Interviewer: The target is the NifU-related protein of Candidatus Mycoplasma haematominutum, possibly one domain of it: MYLYHFLVYNLARMTKYFIDDPSFAKMKPFKNPNCEDEMKIIVKSNSMRVEGIKVQCKGCALMKASINAVCLEIEDKPLRQAISIINNYLDMLNGLQYHEILLSENLRIMNLFQDSAHRMECILLGAESMKKVLTHGGS

The starting nanobody, numbered sequentially along its chain, is: EVQLVESGGGLVQAGGSLRLSCVASGISLRNKRMAWYRQPPGNERDWVATIVVDKKQYADSVKGRFTVSRDNAKNTLYLQMNSLEPEDTATYYCWDYSNRIWGQGTLVTVSS

Structure prediction before any mutation:
């Protein structure tokens, strides 16, 4: 419990990817029901690799921790590999069969919150948003 | 085109039961994270229940009275509501977390 809290805490405080961009103002955010959690994601257009990640978000610490863990894992990876990592992470979070050895500790730790529907909504938002951005050519 | 269509709402006396259905088209509900929400008159939507694979979670206000379930063959999500109370009066919506879509809702009215 305490070690995992420190890992989540450190991920939530990371600001590396929280870079402002004027185009955020025109974007529709990804949202969860009945909360103020919002997320906007930019990656470099027309890239074969995941580059230039910028995130704008409002919300809980778990939401920030989850998107930061995703970004750390997929940055500079080939696009196809990044999507595979995110799919494996989503499978874990949704209780489906997944490949544990292929997930970093930063991603695996989010599985501790499986028993809280509210916390899982926070954790899922970033991963689902990034997947959509990567599969639809960036938004 | 992805659609969710709720049905099974109606007028029922306190203590009664109803079963709500949410039929999906354009997507498979198999193993997906799905939820029921409800919107009481003049209020915000409140979470009721979530199902993912075979794990089920409930709001404290409905625990022990409501059961969420899924029939993969019929591509249908269910909410069995027992021991209904006037406070359960609301429009009930199903929610698909993956596609972030709502159904149109089905009205449940519980009279005392």
């Amino acid at each position: 419990m305490y070690l995992y809290h420190f890992l989540v805490y450190n991920l939530a405080r990371m600001t590396k990817y929280f870079i402002d961009d004027p185009s955020f103002a025109k974007m529709k955010p990804f949202k969860n029901p009945n909360c103020e959690d919002e997320m906007k994601i930019i990656v470099k257009s027309n890239s074969m690799r995941v580059e230039g990640i910028k995130v704008q978000c409002k919300g809980c610490a778990l939401m920030k921790a989850s998107i930061n863990a995703v970004c750390l894992e997929i940055e500079d990876k080939p696009l196809r590999q990044a999507i595979s990592i995110i799919n494996n992470y989503l499978d874990m979070l949704n209780g489906l069969q997944y490949h544990e050895i292929l997930l970093s500790e930063n991603l695996r730790i989010m599985n501790l919150f499986q028993d809280s529907a509210h916390r899982m909504e926070c954790i899922l938002l970033g991963a689902e948003s990034m997947k959509k951005v990567l599969t639809h050519g960036g938004s | 085109e992805v659609q969710l269509v709720e049905s099974g709402g109606g007028l029922v006396q306190a203590g009664g039961s109803l079963r709500l259905s949410c039929v999906a088209s354009g997507i498979s509900l198999r193993n997906k994270r799905m939820a029921w929400y409800r919107q009481p008159p003049g209020n915000e939507r409140d979470w009721v229940a979530t199902i993912v694979v075979d794990k089920k979670q409930y709001a404290d206000s409905v625990k022990g009275r409501f059961t969420v379930s899924r029939d993969n063959a019929k591509n249908t999500l269910y909410l069995q509501m027992n021991s209904l109370e006037p406070e359960d009066t609301a429009t009930y919506y199903c929610w698909d977390y993956s596609n972030r879509i709502w159904g149109q809702g089905t009205l449940v009215t519980v009279s005392s």

Designer: All structures and outcomes here are computational predictions, not laboratory measurements.

Interviewer: The first candidate changes the nanobody from R to T at position 33, in CDR1, and Y to L at position 97, in CDR3. What happens?

Designer: It underperforms badly in silico. R33 hydrogen-bonds to the target's N94 and L93 backbone and rests against L124, while Y97 hydrogen-bonds to target E121. The shorter replacements probably cannot keep those bonds, but the pose is uncertain and their effects cannot be separated.

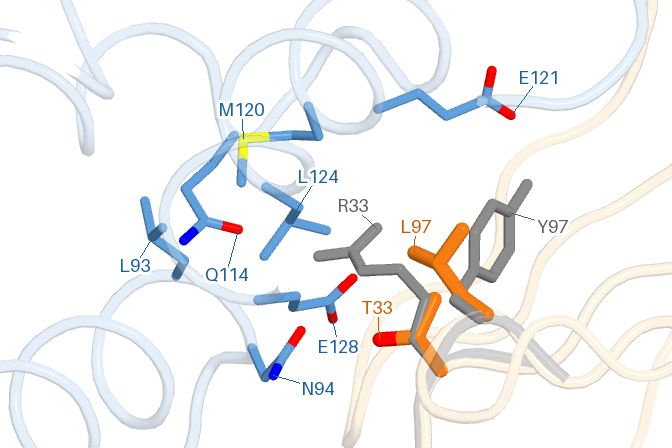
Substitutions at 33 and 97 overlaid on the starting pose, with old side chains gray, new ones orange and target residues, including L93, N94 and E121, blue. Only one of the repeated predictions is pictured each time, with dashes for its possible hydrogen bonds; only those that persist from model to model count as bonds in the text.

Interviewer: What about Y to F at position 97 with S to R at position 98?

Designer: Computed binding drops sharply, with no reliable pose. Phenylalanine lacks the hydroxyl that bonds to target E121, and arginine adds bulk where S98 only grazes target E128. Either could be responsible.

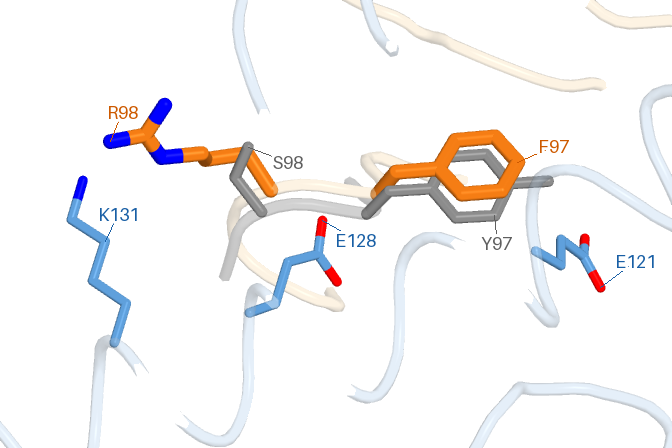
Y to F at 97 and S to R at 98, with target E121, E128 and K131.

Interviewer: And V to M at position 53, in CDR2?

Designer: That is predicted to be deleterious. V53 sits against target L96. Methionine is also hydrophobic but may be too long, though no dependable pose confirms this.

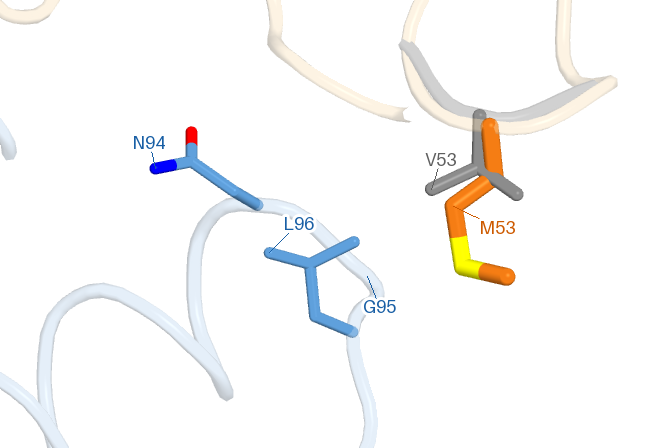
V to M at 53, with target N94, G95 and L96.

Interviewer: How does S to R at position 98 do alone?

Designer: It underperforms in silico. Despite the negative charge of target E128 nearby, arginine yields no trustworthy pose. The earlier pair fares worse still, suggesting that losing the Y97 hydroxyl adds its own cost.

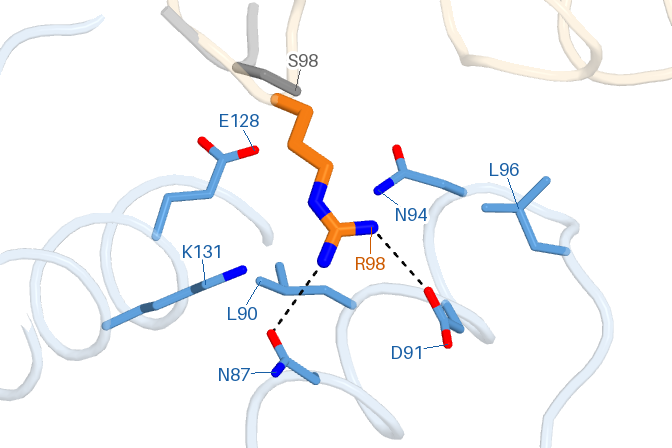
S to R at 98, with target residues including D91, E128 and K131.

Interviewer: Suppose we substitute R to F at position 100, in CDR3?

Designer: Computed binding goes up, making this the incumbent. R100 hydrogen-bonds to the target's N32 and K31 backbone and touches L125. Phenylalanine instead nestles against target F30, L125, E128 and S129, a partly hydrophobic patch that seems to suit a nonpolar ring. Nanobody W95 and S98 gain hydrogen bonds to target N32 and E128, respectively, while R33 and Y37 lose theirs to L93 and E121.

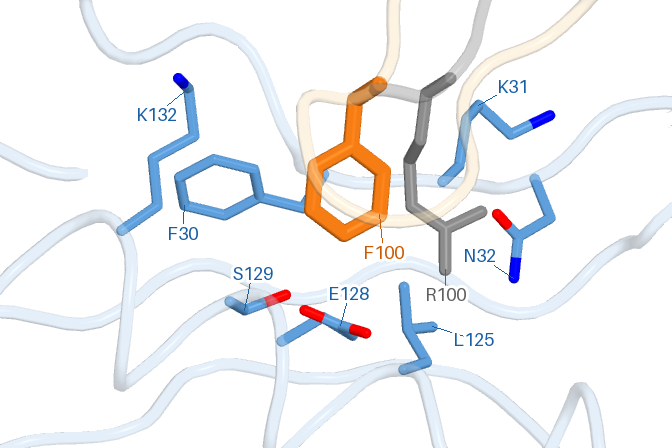
R to F at 100, with target residues including F30, L125, E128 and S129.

Interviewer: With F100 kept, what does V to S at position 52, in CDR2, do?

Designer: Computed binding goes down. Valine leans on target N94, whereas serine holds no lasting contact, probably because it is too small to fill that space.

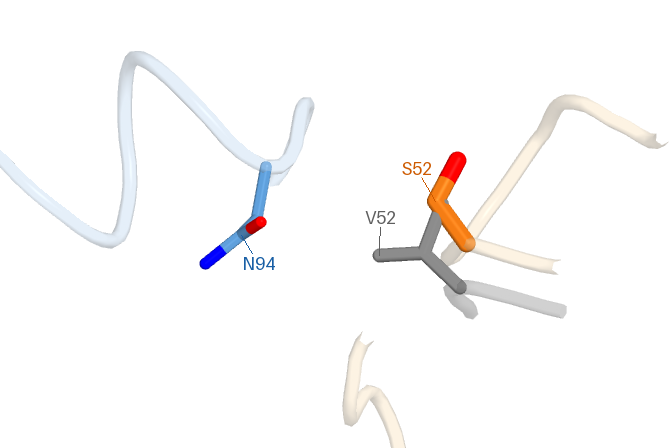
V to S at 52, with target N94.

Interviewer: And R to Y at position 33?

Designer: It is predicted to be strongly deleterious. In the incumbent, R33 lies against target L124. A rigid ring may fit poorly where a flexible chain does, but the pose is too uncertain to tell.

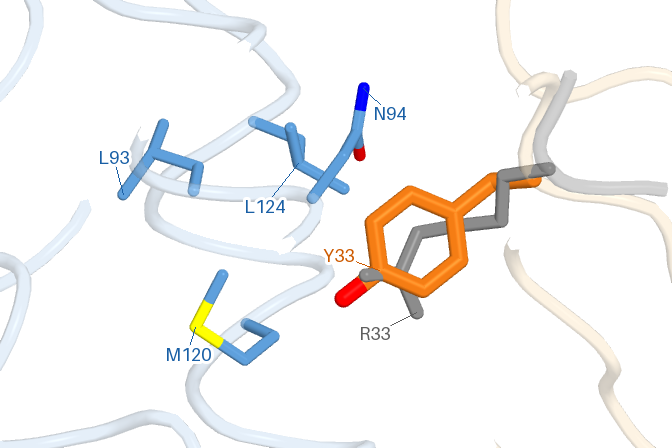
R to Y at 33, with target L93, N94, M120 and L124.

Interviewer: What about W to F at position 95, in CDR3?

Designer: This candidate underperforms by a wide margin in silico. Both rings press on target P33, but phenylalanine lacks the ring NH that bonds to target N32. Nanobody F100 also loses contact with target S129, and a new contact between nanobody Y37 and target N34 apparently cannot compensate.

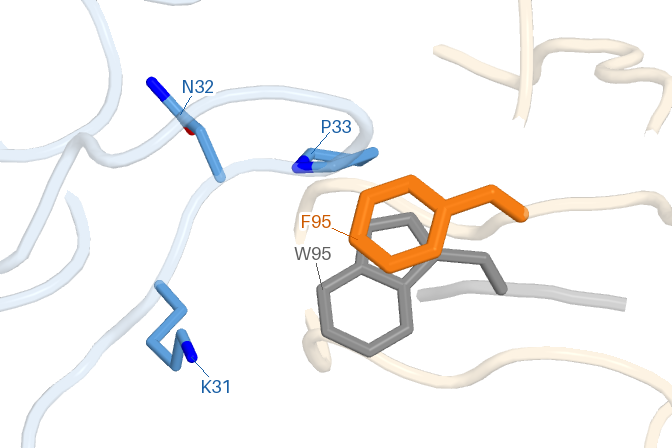
W to F at 95, with target K31, N32 and P33.

Interviewer: How about S to Q at position 98?

Designer: Computed binding falls. The serine's hydrogen bond to target E128 becomes simple contact, and nanobody N99 loses its bond to target K132. The longer side chain may displace the loop.

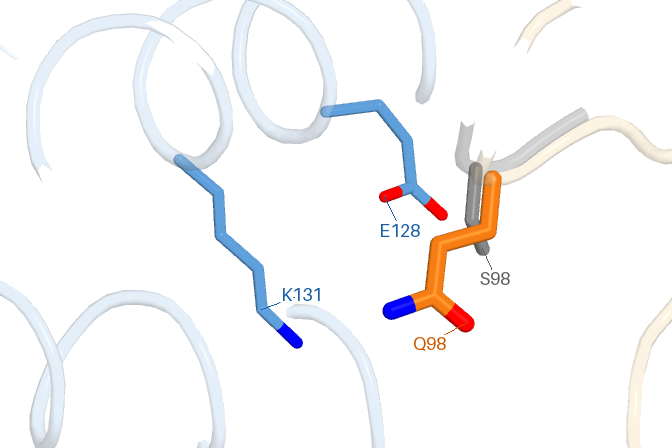
S to Q at 98, with target E128 and K131.

Interviewer: And S to G at the same position?

Designer: The prediction is neutral, so the incumbent stays. Glycine only brushes target E128 and K132, and the bond from nanobody W95 to target N32 disappears too. Small size seems to matter more at 98 than the serine's hydrogen bond.

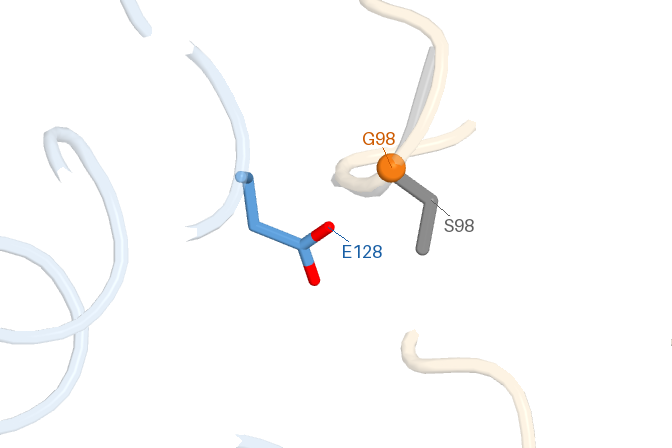
S to G at 98, with target E128.

Interviewer: What does F to Y at position 100 do?

Designer: Computed binding plunges, and no reliable pose emerges. The only addition is a hydroxyl, which may lack room or a bonding partner where the ring meets target F30, L125, E128 and S129.

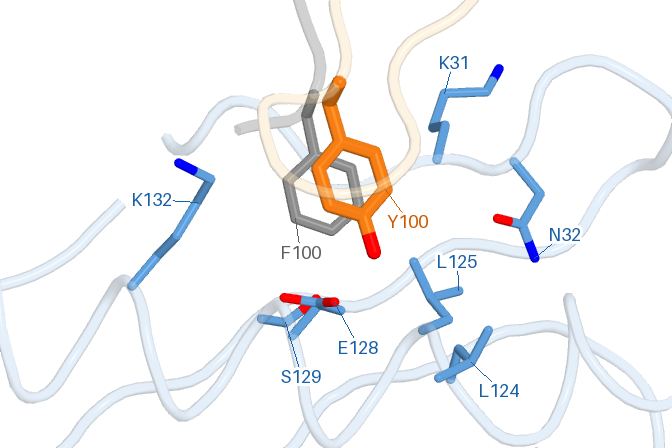
F to Y at 100, with target residues including L125, E128, S129 and K132.

Interviewer: And N to L at position 99, in CDR3?

Designer: It underperforms in silico. N99 hydrogen-bonds to target K132, which leucine can do only through its backbone, and nanobody S98 loses its bond to target E128. A polar side chain seems better suited beside that lysine.

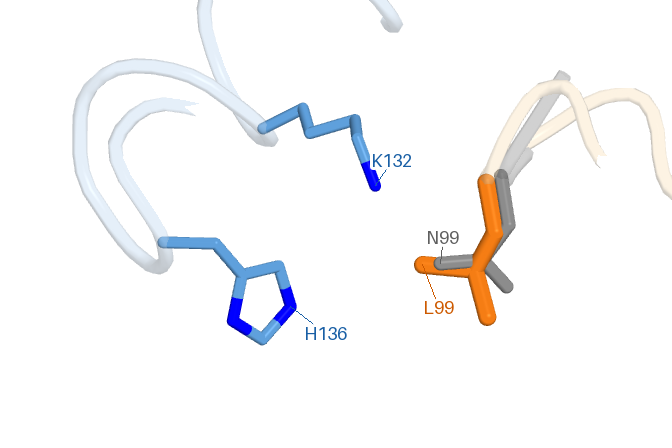
N to L at 99, with target K132 and H136.

Interviewer: What happens with Y to R at position 97?

Designer: That is predicted to be beneficial and becomes the incumbent. Y97 touches target N32 and hydrogen-bonds to E121. Arginine forms a salt bridge with E121, hydrogen-bonds to N32 and lies along L124, so matching the glutamate's charge plausibly helps. Nanobody R33 regains its bond to the target's L93 backbone and W47 its contact with A117, though R45 and W95 lose bonds to target N34 and N32.

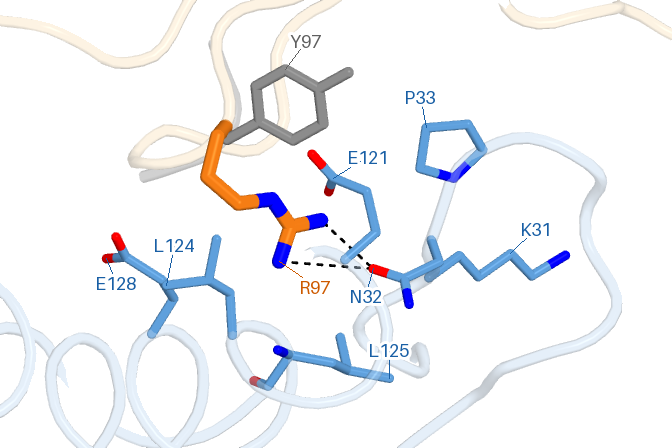
Y to R at 97, with target residues including N32, E121 and L124.

Interviewer: Carrying F100 and R97 forward, what about V to N at position 52?

Designer: Computed binding goes down. Asparagine keeps the contact with target N94 and adds a hydrogen bond to its backbone, so the contacts do not explain the loss. Serine is also polar, so perhaps this spot prefers a nonpolar residue.

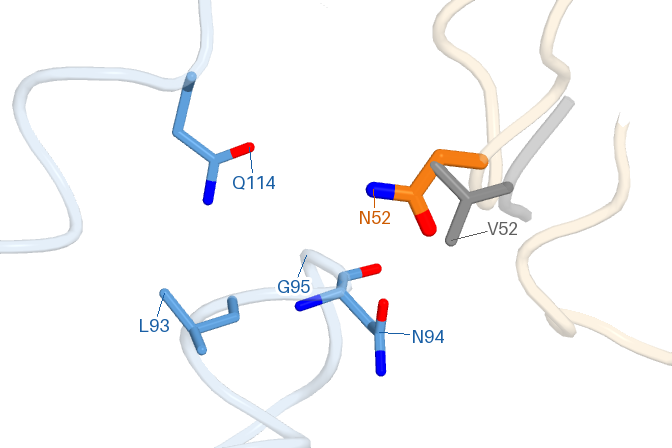
V to N at 52, with target L93, N94, G95 and Q114.

Interviewer: And V to A at position 53 together with S to A at position 98?

Designer: The pair outperforms the incumbent in silico and replaces it. A53 only skims target L96, where valine sits against it, and A98 gives up the hydrogen bond to target E128. Thinner contacts do not explain a gain, and neither substitution can be credited alone, although longer side chains fare poorly at both positions.

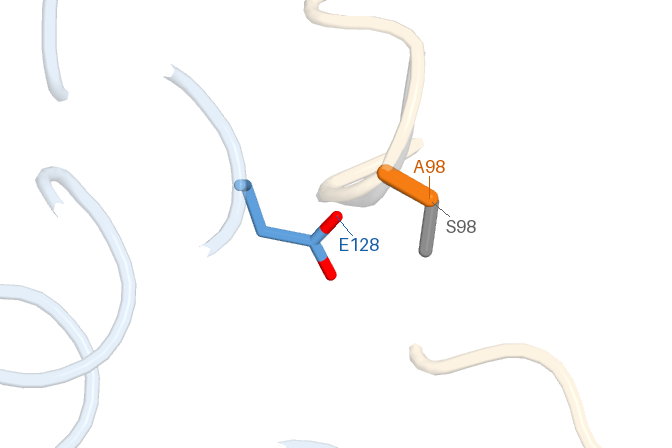
S to A at 98, with target E128.

Interviewer: With both alanines retained, what does D to T at position 54, in CDR2, do?

Designer: Computed binding is essentially unchanged, and D54 stays. Neither side chain makes persistent contact with the target, which probably explains the indifference.

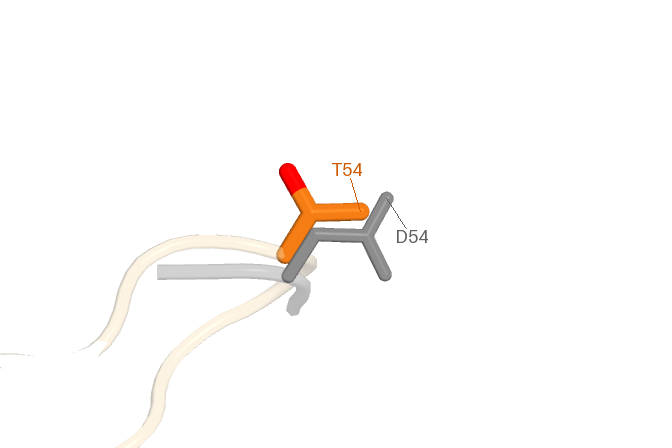
D to T at 54, with no target residue near enough to draw.

Interviewer: How does V to N at position 52 fare in this background?

Designer: It is again predicted to be deleterious. Asparagine still touches target N94 and bonds to its backbone, but that bond may not repay the cost of shielding a polar group from water.

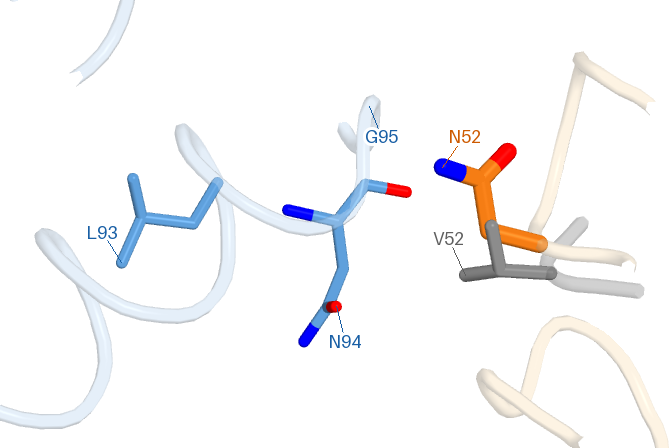
V to N at 52, with target L93, N94 and G95.

Interviewer: Which design is best overall?

Designer: The one carrying A53, R97, A98 and F100. It far outperforms the start in silico, with a confidently predicted interface: EVQLVESGGGLVQAGGSLRLSCVASGISLRNKRMAWYRQPPGNERDWVATIVADKKQYADSVKGRFTVSRDNAKNTLYLQMNSLEPEDTATYYCWDRANFIWGQGTLVTVSS

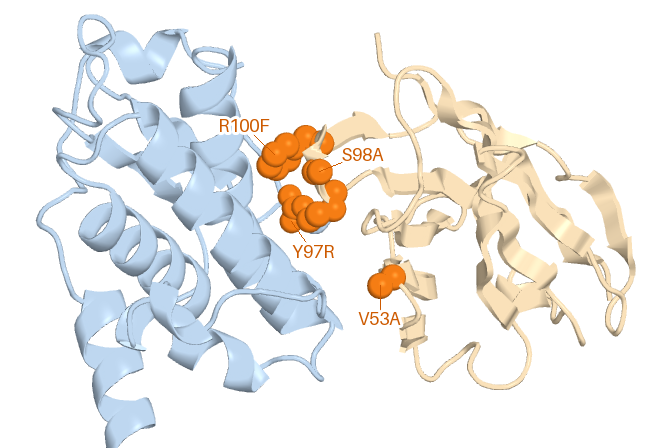
The final complex, with the target pale blue, the nanobody pale orange and the substituted side chains as orange spheres.

Interviewer: What does this target want from a binder?

Designer: In CDR3, the predictions favor phenylalanine at 100 against the target's F30 and helical L125, E128, S129 and K132, and arginine at 97 to pair with target E121. They favor tryptophan at 95 on target P33, a small residue at 98, and asparagine at 99 beside target K132.

Elsewhere they favor arginine at 33, reaching target L93, N94 and L124, valine at 52 against target N94, and a compact residue at 53. Nanobody K55 forms a salt bridge with target D115, W47 and Q57 cover target A117, and Y37 and W102 meet target P33, though no candidate varies these.

The substitutions to avoid, by the same predictions, are tyrosine at 33 or 100, phenylalanine at 95, leucine at 99, polar residues at 52, and long side chains at 53 or 98.